Side-chain changes in a minibinder against methylmalonyl-CoA mutase

Target sequence, from methylmalonyl-CoA mutase: MNAAVKPRILIGKPGLDGHDRGAKYVAQILRDAGFEVIYTGIRRSPEQIVDTAVQEDVAAIGLSLLSGAHLALFTRVLELLHDRGADDIVVFGGGTIPPKDIPRLKEMGVAEVFTPGTPARQIVAAIDDCLLHHSVM

Starting binder, 69 residues: QRLTVTTPKGKQLMKDFVRFAFDLAARKQRLVEVAESKEELKRIYSLVSDVFFAEFDKFKAELKEAEAQ

A model of the two together, with the target as the first chain:
């Protein structure tokens, strides 16, 4: 029954350069809210992240956006999702992001960006909203 | 909505932008390795972000033209 099955979310941490308490924190928040969270660990390529996301039929992918390397990885993830016809998978970012960059990331296709100061219930509500609006499109 | 990439030219533009993004990330890493201060690191990060999104704007404009034809 779909009401008993929570959406599956993949959280990617493709490198160690982010010092990414944010990704683990977001994963725990989402688990506490009832989501099934796949945390890929470290050193996963964009290809591995998208392969897993498609294989596991996730509703969303979360990526750390703390550096220029993450911008490149995010860009490649979006390309791979498009190539696979998996554009219905929501992509969101987390980390310490300059405020000026957040609207630009959304122009690229990032649904939401969360910072370390974002309250837990706001993160859950935003992801619920993104998944609802994406599914009706 | 996400960017529309349906034409062969649009797909090639996307591949070129992804390649640019990875090349920029490699250049950033080399700059970070020789940075001598926190202020230099902030400047490097700001420069990289500005360069990335300037190229993204060019890519987006080119993509719009390619997908309109």
């Amino acid at each position: 029954m779909n009401a008993a099955v929570k959406p599956r979310i993949l959280i990617g941490k493709p490198g160690l350069d982010g010092h990414d308490r944010g990704a683990k924190y977001v994963a725990q928040i989402l688990r506490d809210a009832g989501f099934e969270v796949i945390y890929t660990g470290i050193r996963r390529s964009p290809e591995q992240i998208v392969d897993t996301a498609v294989q596991e039929d996730v509703a969303a992918i979360g990526l750390s956006l703390l550096s220029g390397a993450h911008l490149a990885l995010f860009t490649r993830v979006l390309e791979l999702l498009h190539d696979r016809g998996a554009d219905d998978i929501v992509v969101f970012g987390g980390g310490t992001i300059p405020p000026k960059d957040i609207p630009r990331l959304k122009e690229m296709g990032v649904a939401e960006v969360f910072t370390p100061g974002t309250p837990a219930r706001q993160i859950v509500a935003a992801i619920d909203d993104c998944l609802l609006h994406h599914s009706v499109m | 909505q996400r960017l529309t990439v349906t034409t062969p030219k649009g797909k090639q533009l996307m591949k070129d932008f992804v390649r640019f993004a990875f090349d920029l990330a490699a250049r950033k890493q080399r700059l970070v390795e020789v940075a001598e201060s926190k202020e230099e690191l902030k400047r490097i990060y700001s420069l990289v972000s500005d360069v990335f999104f300037a190229e993204f704007d060019k890519f987006k404009a080119e993509l719009k033209e390619a997908e309109a034809q």

The site was largely helical. The binder's first helix lay along target Ala69 to Glu79, and its second faced Leu71 and Lys100 to Met108. Its N-terminal loop reached target Leu78, His82, Asp87 and Ile89.

All structures here were predicted, and the outcomes were computed from their interfaces rather than measured. Each variant was compared with the best design so far, called the reference.

Variant 1. Phe22Tyr changed a ring lying against target Ala72, Leu73 and Arg76, and Lys60Arg changed a salt-bridge partner of target Glu107. The pair was predicted to be advantageous and became the reference. Tyr22 kept Ala72 and Arg76 but left Leu73, while Arg60 kept the bridge and approached the like-charged Arg104. These contacts offered no clear explanation.

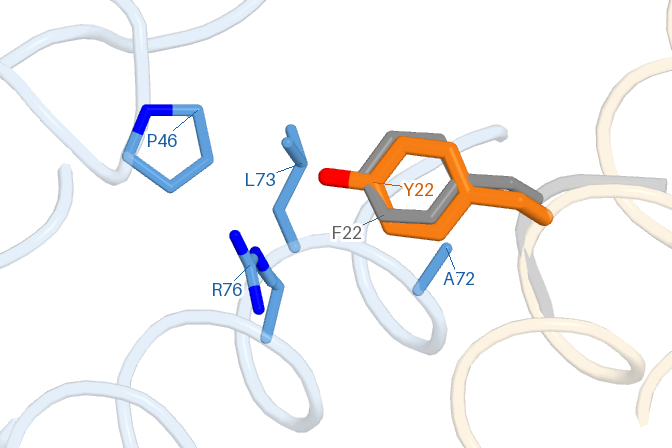
Phe22Tyr near target Ala72, Leu73 and Arg76, with the old side chain gray, the new one orange and target residues blue. In every panel, a dashed line is a polar contact in that particular model; the description keeps to bonds found in a majority of the models.

Variant 2. Val5Tyr replaced a loop residue that rested on target His82 and hydrogen-bonded to it through the backbone. It scored above the reference and was carried forward. Tyr5 kept both interactions and added a hydrogen bond to target Asp83, while binder Arg2 gained a salt bridge with Asp87. The longer, polar-tipped side chain probably helped secure the loop.

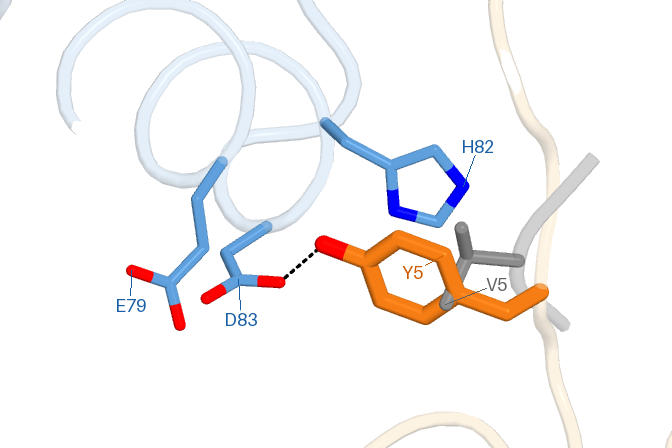
Val5Tyr beside target Glu79, His82 and Asp83.

Variant 3. Phe52Trp enlarged a ring that sat against target Leu71 and Met108. Predicted affinity was far lower. Trp52 touched the same residues, but binder Phe53 lost Met108, suggesting that the indole crowded this hydrophobic patch.

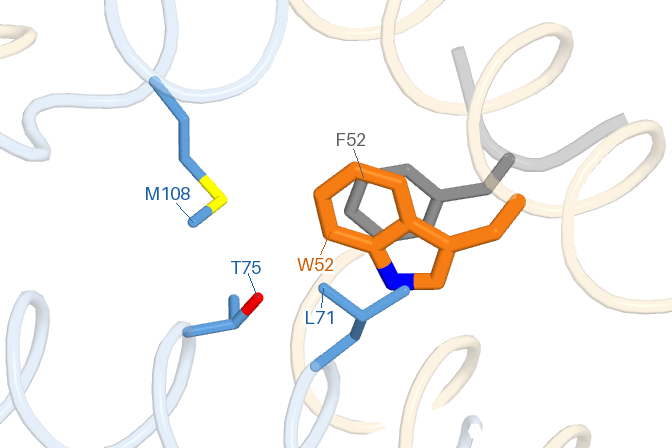
Phe52Trp with target Leu71, Thr75 and Met108.

Variant 4. Phe53Lys and Phe56Met replaced rings that covered, respectively, target Leu71, Asp101, Arg104 and Met108, and target Glu107 and Met108. The result was computed to be strongly unfavorable. Met56 kept its partners, but Lys53 left the hydrophobic residues and paired with Glu107, and binder Asp57 and Arg60 lost their salt bridges. The new ion pair was probably a poor exchange for those losses.

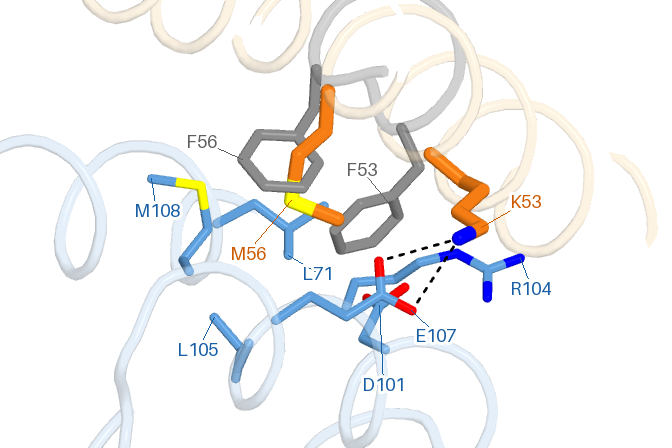
Phe53Lys and Phe56Met facing target Leu71, Arg104, Glu107 and Met108.

Variant 5. Tyr5Leu changed the residue bonded to target His82 and Asp83, and Phe56Met changed the ring on target Glu107 and Met108. Together they scored far below the reference. Leu5 touched His82 without hydrogen bonds, Met56 kept only Met108, and binder Arg2 lost contacts with Leu78 and Asp87. A looser loop may have contributed.

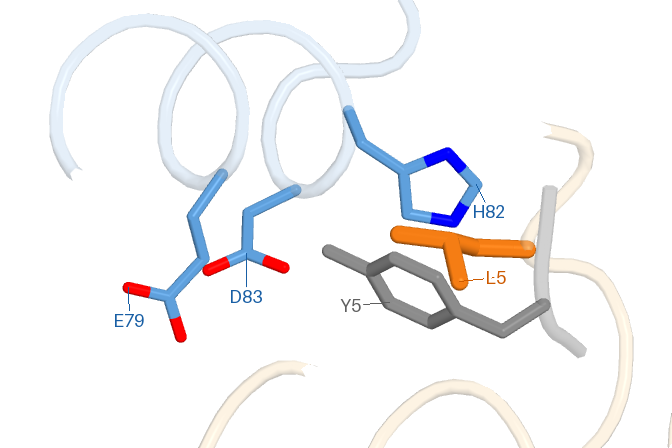
Tyr5Leu beside target His82 and Asp83.

Variant 6. Tyr5Met changed the same partner of target His82 and Asp83, this time alone. It was predicted to be damaging. Met5 still leaned on His82 but made neither hydrogen bond, and binder Arg2 lost Leu78. Although binder Tyr45 picked up target Gly68, nonpolar contact at position 5 seemed insufficient.

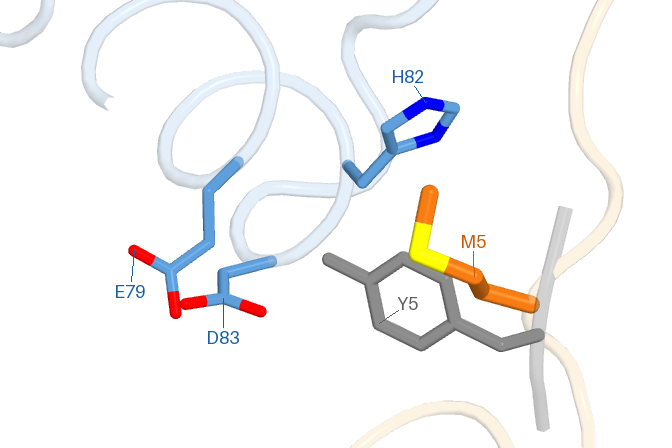
Tyr5Met beside target His82 and Asp83.

Variant 7. Phe52Val shrank the side chain on target Leu71 and Met108, while Arg60Asn removed the charge paired with target Glu107. Predicted affinity fell sharply, and the binder could not be placed reliably. Lost packing, the lost charge or both could have been responsible.

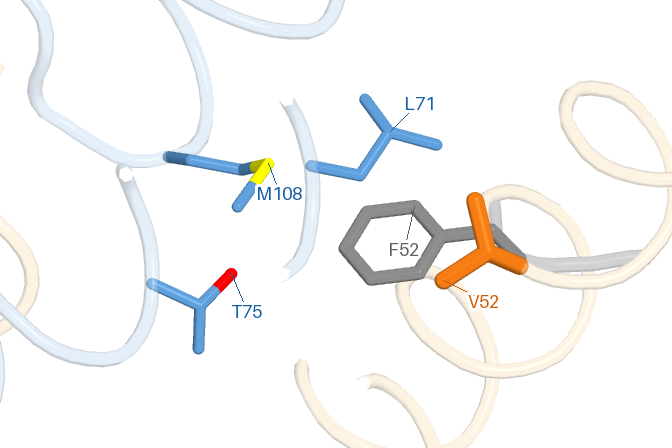
Phe52Val with target Leu71, Thr75 and Met108.

Variant 8. Arg2Asn, Met14Lys, Phe17Met and Phe53Thr came together. Arg2 had engaged target Leu78, Asp87, Ile89 and Gly109; Met14 had touched Glu79, Phe17 had touched Thr75, and Phe53 had spanned Leu71, Asp101, Arg104 and Met108. The combination was computed to be very unfavorable and gave no dependable binding geometry. With the loop and both helices altered, no single cause could be identified.

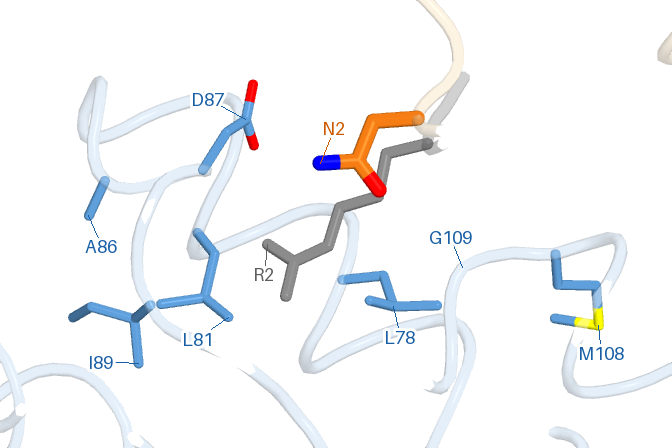
Arg2Asn, overlaid on the reference pose, near target Leu78, Asp87 and Ile89.

Variant 9. The changes were Thr4Arg, Thr6Lys, Val18Thr and Tyr45Arg. Val18 had rested on target Glu79, Thr4 had grazed His82, and the others had no consistent partner. The variant scored above the reference and replaced it, with all four changes retained. Thr18 touched target Arg76 and Glu79 and hydrogen-bonded to the latter, while the new basic residues made no firm contacts. The hydroxyl may have helped, but its effect was not isolated.

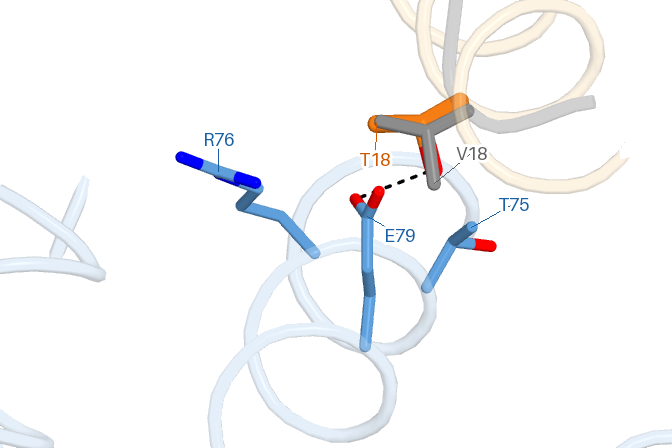
Val18Thr among target Thr75, Arg76 and Glu79.

Variant 10. Thr18Val and Tyr22Phe reverted residues that contacted target Arg76 and Glu79, and Ala72 and Arg76, respectively. Glu33Ala and Leu41Ile changed positions outside the interface. The set was predicted to be tolerated, with no real gain, so the reference stayed. Val18 lost the hydrogen bond and Phe22 regained target Leu73. Neither hydroxyl appeared essential in this combination.

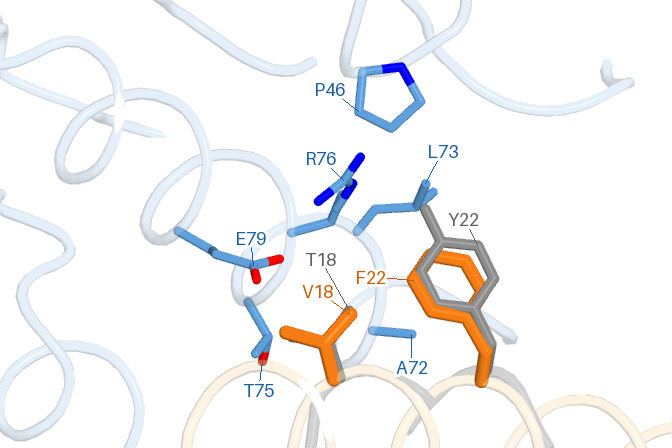
Tyr22Phe and Thr18Val along target Ala72, Leu73, Arg76 and Glu79.

Variant 11. Phe53Leu replaced the ring spanning target Leu71, Asp101, Arg104, Leu105 and Met108, and Phe56Trp enlarged the one on Met108. Predicted affinity was much lower. Trp56 added contact with Arg104 and a hydrogen bond to Glu107, but Leu53 reached only Lys100 and Arg104, and binder Tyr5 lost its bond to Asp83. As in variant 4, leaving the hydrophobic patch at position 53 was a plausible cost.

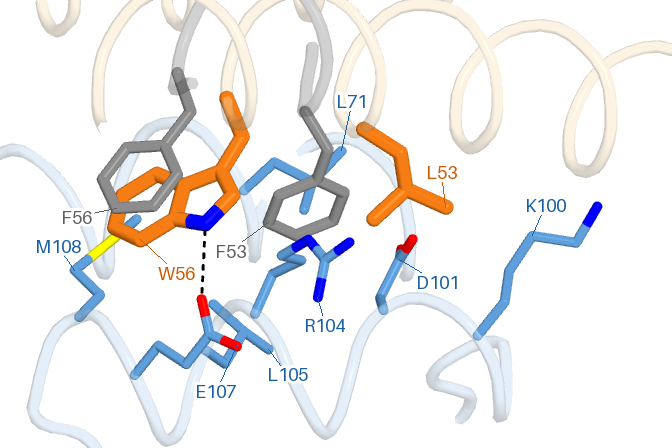
Phe53Leu and Phe56Trp facing target Leu71, Arg104, Leu105, Glu107 and Met108.

Variant 12. Leu3Ile changed a loop residue that only brushed target His82. It scored level with the reference and was not kept. Ile3 skimmed His82 and Met108, binder Arg4 gained a salt bridge with Asp87, and Tyr5 settled against Asp83. These peripheral additions apparently mattered little.

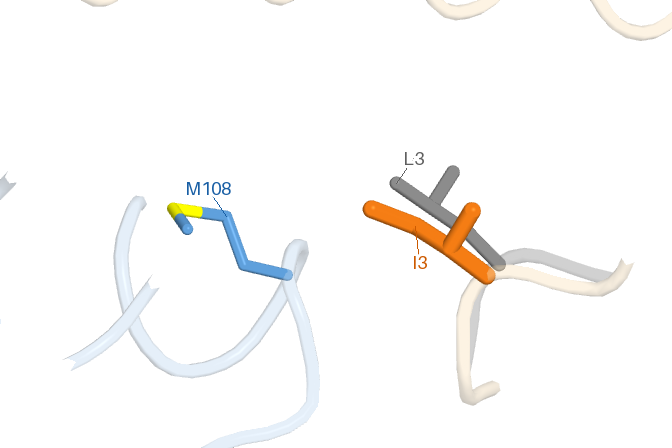
Leu3Ile near target Met108.

Variant 13. Thr18Val and Tyr22Phe again changed the residues along target Ala72, Arg76 and Glu79, joined by the noncontacting Leu41Ile and by Phe56Leu, at the ring on target Met108. This was predicted to be highly damaging. Val18 kept only Glu79, Phe22 kept Ala72 and Arg76, and Leu56 still touched Met108. Since the first three changes had been tolerated in variant 10, suspicion fell on Phe56Leu, though that variant also carried Glu33Ala.

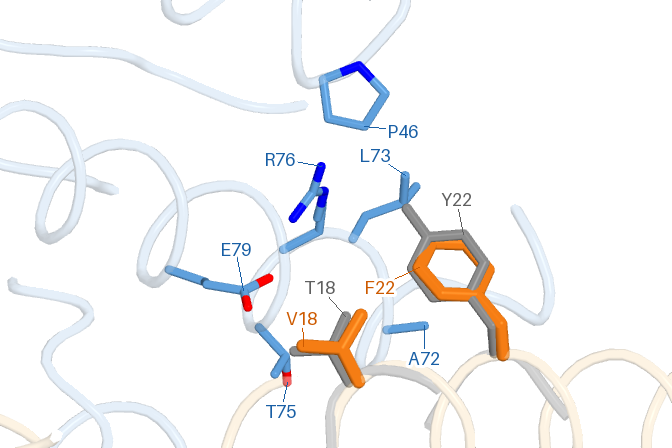
Thr18Val and Tyr22Phe along target Ala72, Arg76 and Glu79.

Variant 14. Lys15Arg swapped a basic residue in marginal contact with target Glu79. It was computed to be neutral, and the reference stood. Arg15 was just as loosely engaged, probably leaving the interface much as it was.

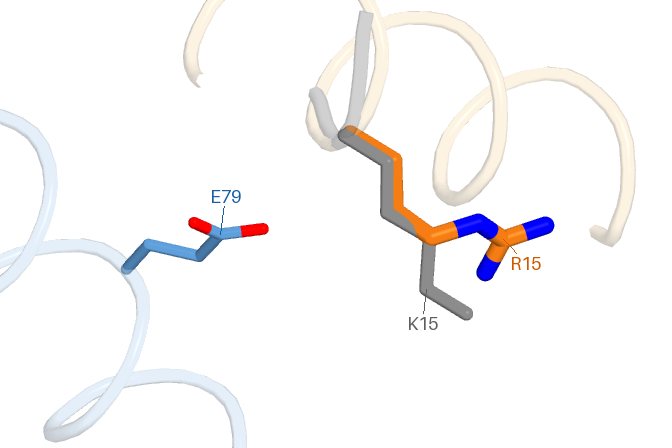
Lys15Arg near target Glu79.

Variant 15. Ala21Glu changed a small residue against target Ala72, and Asp50Tyr removed a salt-bridge partner of target Lys100. The variant scored far below the reference, and its placement was uncertain. Glutamate may have been too large and charged for that close contact, but the missing acid could also explain the result.

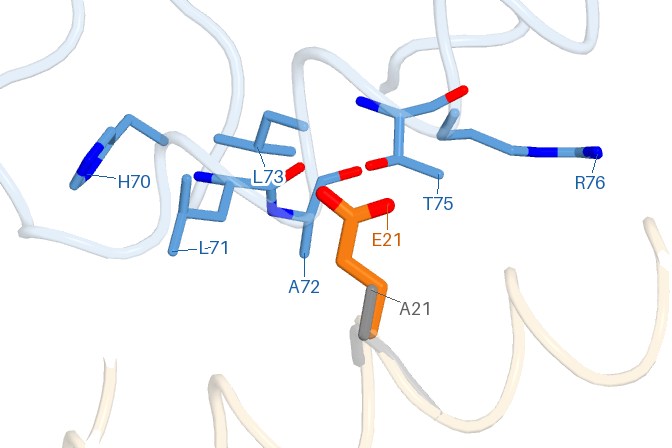
Ala21Glu, overlaid on the reference pose, near target Leu71, Ala72 and Thr75.

Variant 16. Thr18Tyr enlarged the residue on target Arg76 and Glu79, and Ser46Glu replaced a hydrogen-bond partner of target Lys100. Predicted affinity was lower. Tyr18 lay against Thr75 and Arg76, binder Tyr22 lost Ala72 and Arg76, and Glu46 hardly reached Lys100. The new ring may have displaced its neighbor, although the lost hydrogen bonds could also have counted.

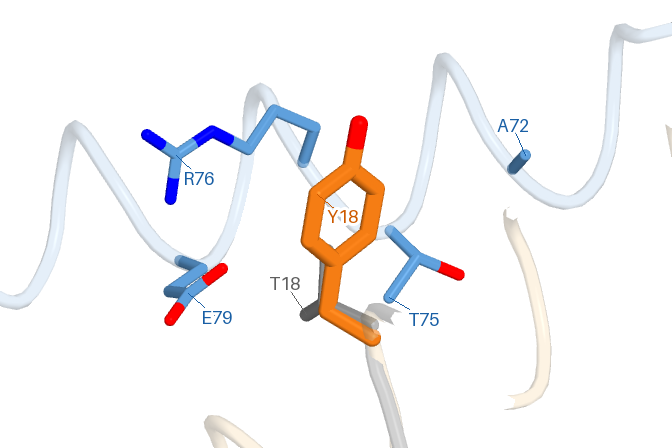
Thr18Tyr among target Ala72, Thr75, Arg76 and Glu79.

Variant 17. Arg2Gln and Tyr5Trp changed the loop's contacts with target Leu78, Asp87 and Ile89, and with His82 and Asp83, respectively. Lys15Glu reversed a charge near target Glu79, and Phe52Tyr altered the ring on Leu71 and Met108. The set was computed to be strongly unfavorable. Trp5 preserved the hydrogen bonds and Tyr52 added one to Thr75, but Glu15 stayed marginal and Gln2 kept only a bond to Asp87's backbone. Binder Phe53 also lost Met108, and Ser46 lost Lys100. Weaker loop anchoring and disturbed ring packing were both possible causes.

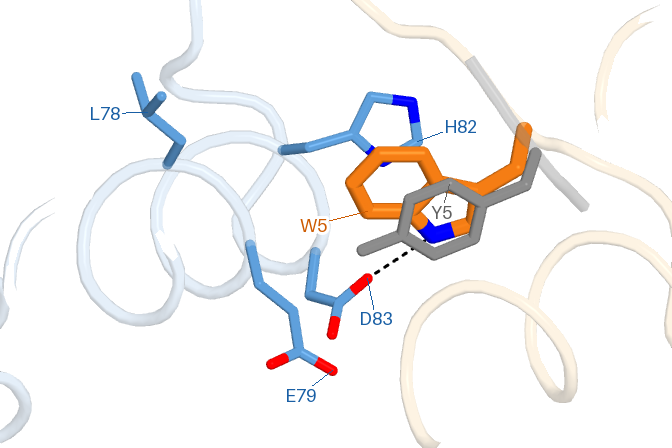
Tyr5Trp beside target Glu79, His82 and Asp83.

The best design overall was variant 9, which carried Thr4Arg, Val5Tyr, Thr6Lys, Val18Thr, Phe22Tyr, Tyr45Arg and Lys60Arg. It scored far above the start, with a confidently predicted interface.

Final binder: QRLRYKTPKGKQLMKDFTRFAYDLAARKQRLVEVAESKEELKRIRSLVSDVFFAEFDKFRAELKEAEAQ

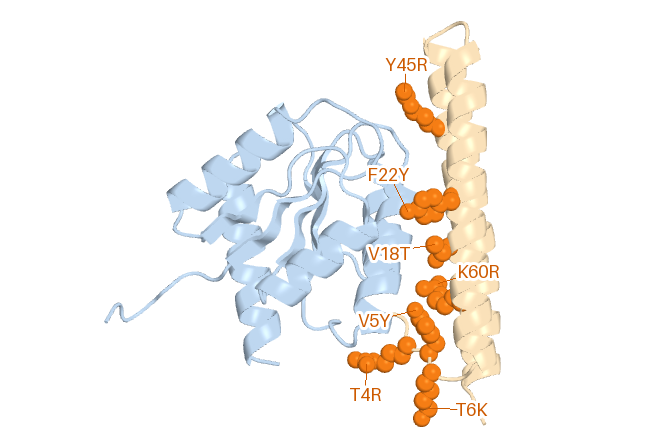
The final complex, with the target pale blue, the binder pale orange and side chains that differ from the start as orange spheres.

The predictions favored phenylalanines at binder positions 52, 53 and 56, covering target Leu71, Leu105 and Met108. Every variant that altered this cluster scored far lower, even when it added polar contacts, though only Phe52Trp was tested alone. In the loop, they favored tyrosine at position 5, bonded to target His82 and Asp83, and keeping Arg2, which reached the backbone of Asp87 and Ile89.

Along the first helix, the better-scoring designs had alanine at 21, threonine or valine at 18, and tyrosine or phenylalanine at 22. They also kept binder Asp50, Asp57 and a basic residue at 60 opposite target Lys100, Arg104 and Glu107, although these pairs were not tested separately. The predictions argued against resizing the phenylalanine cluster or putting an aliphatic residue at position 5 and, less certainly, against bulk at 18 or charge at 21.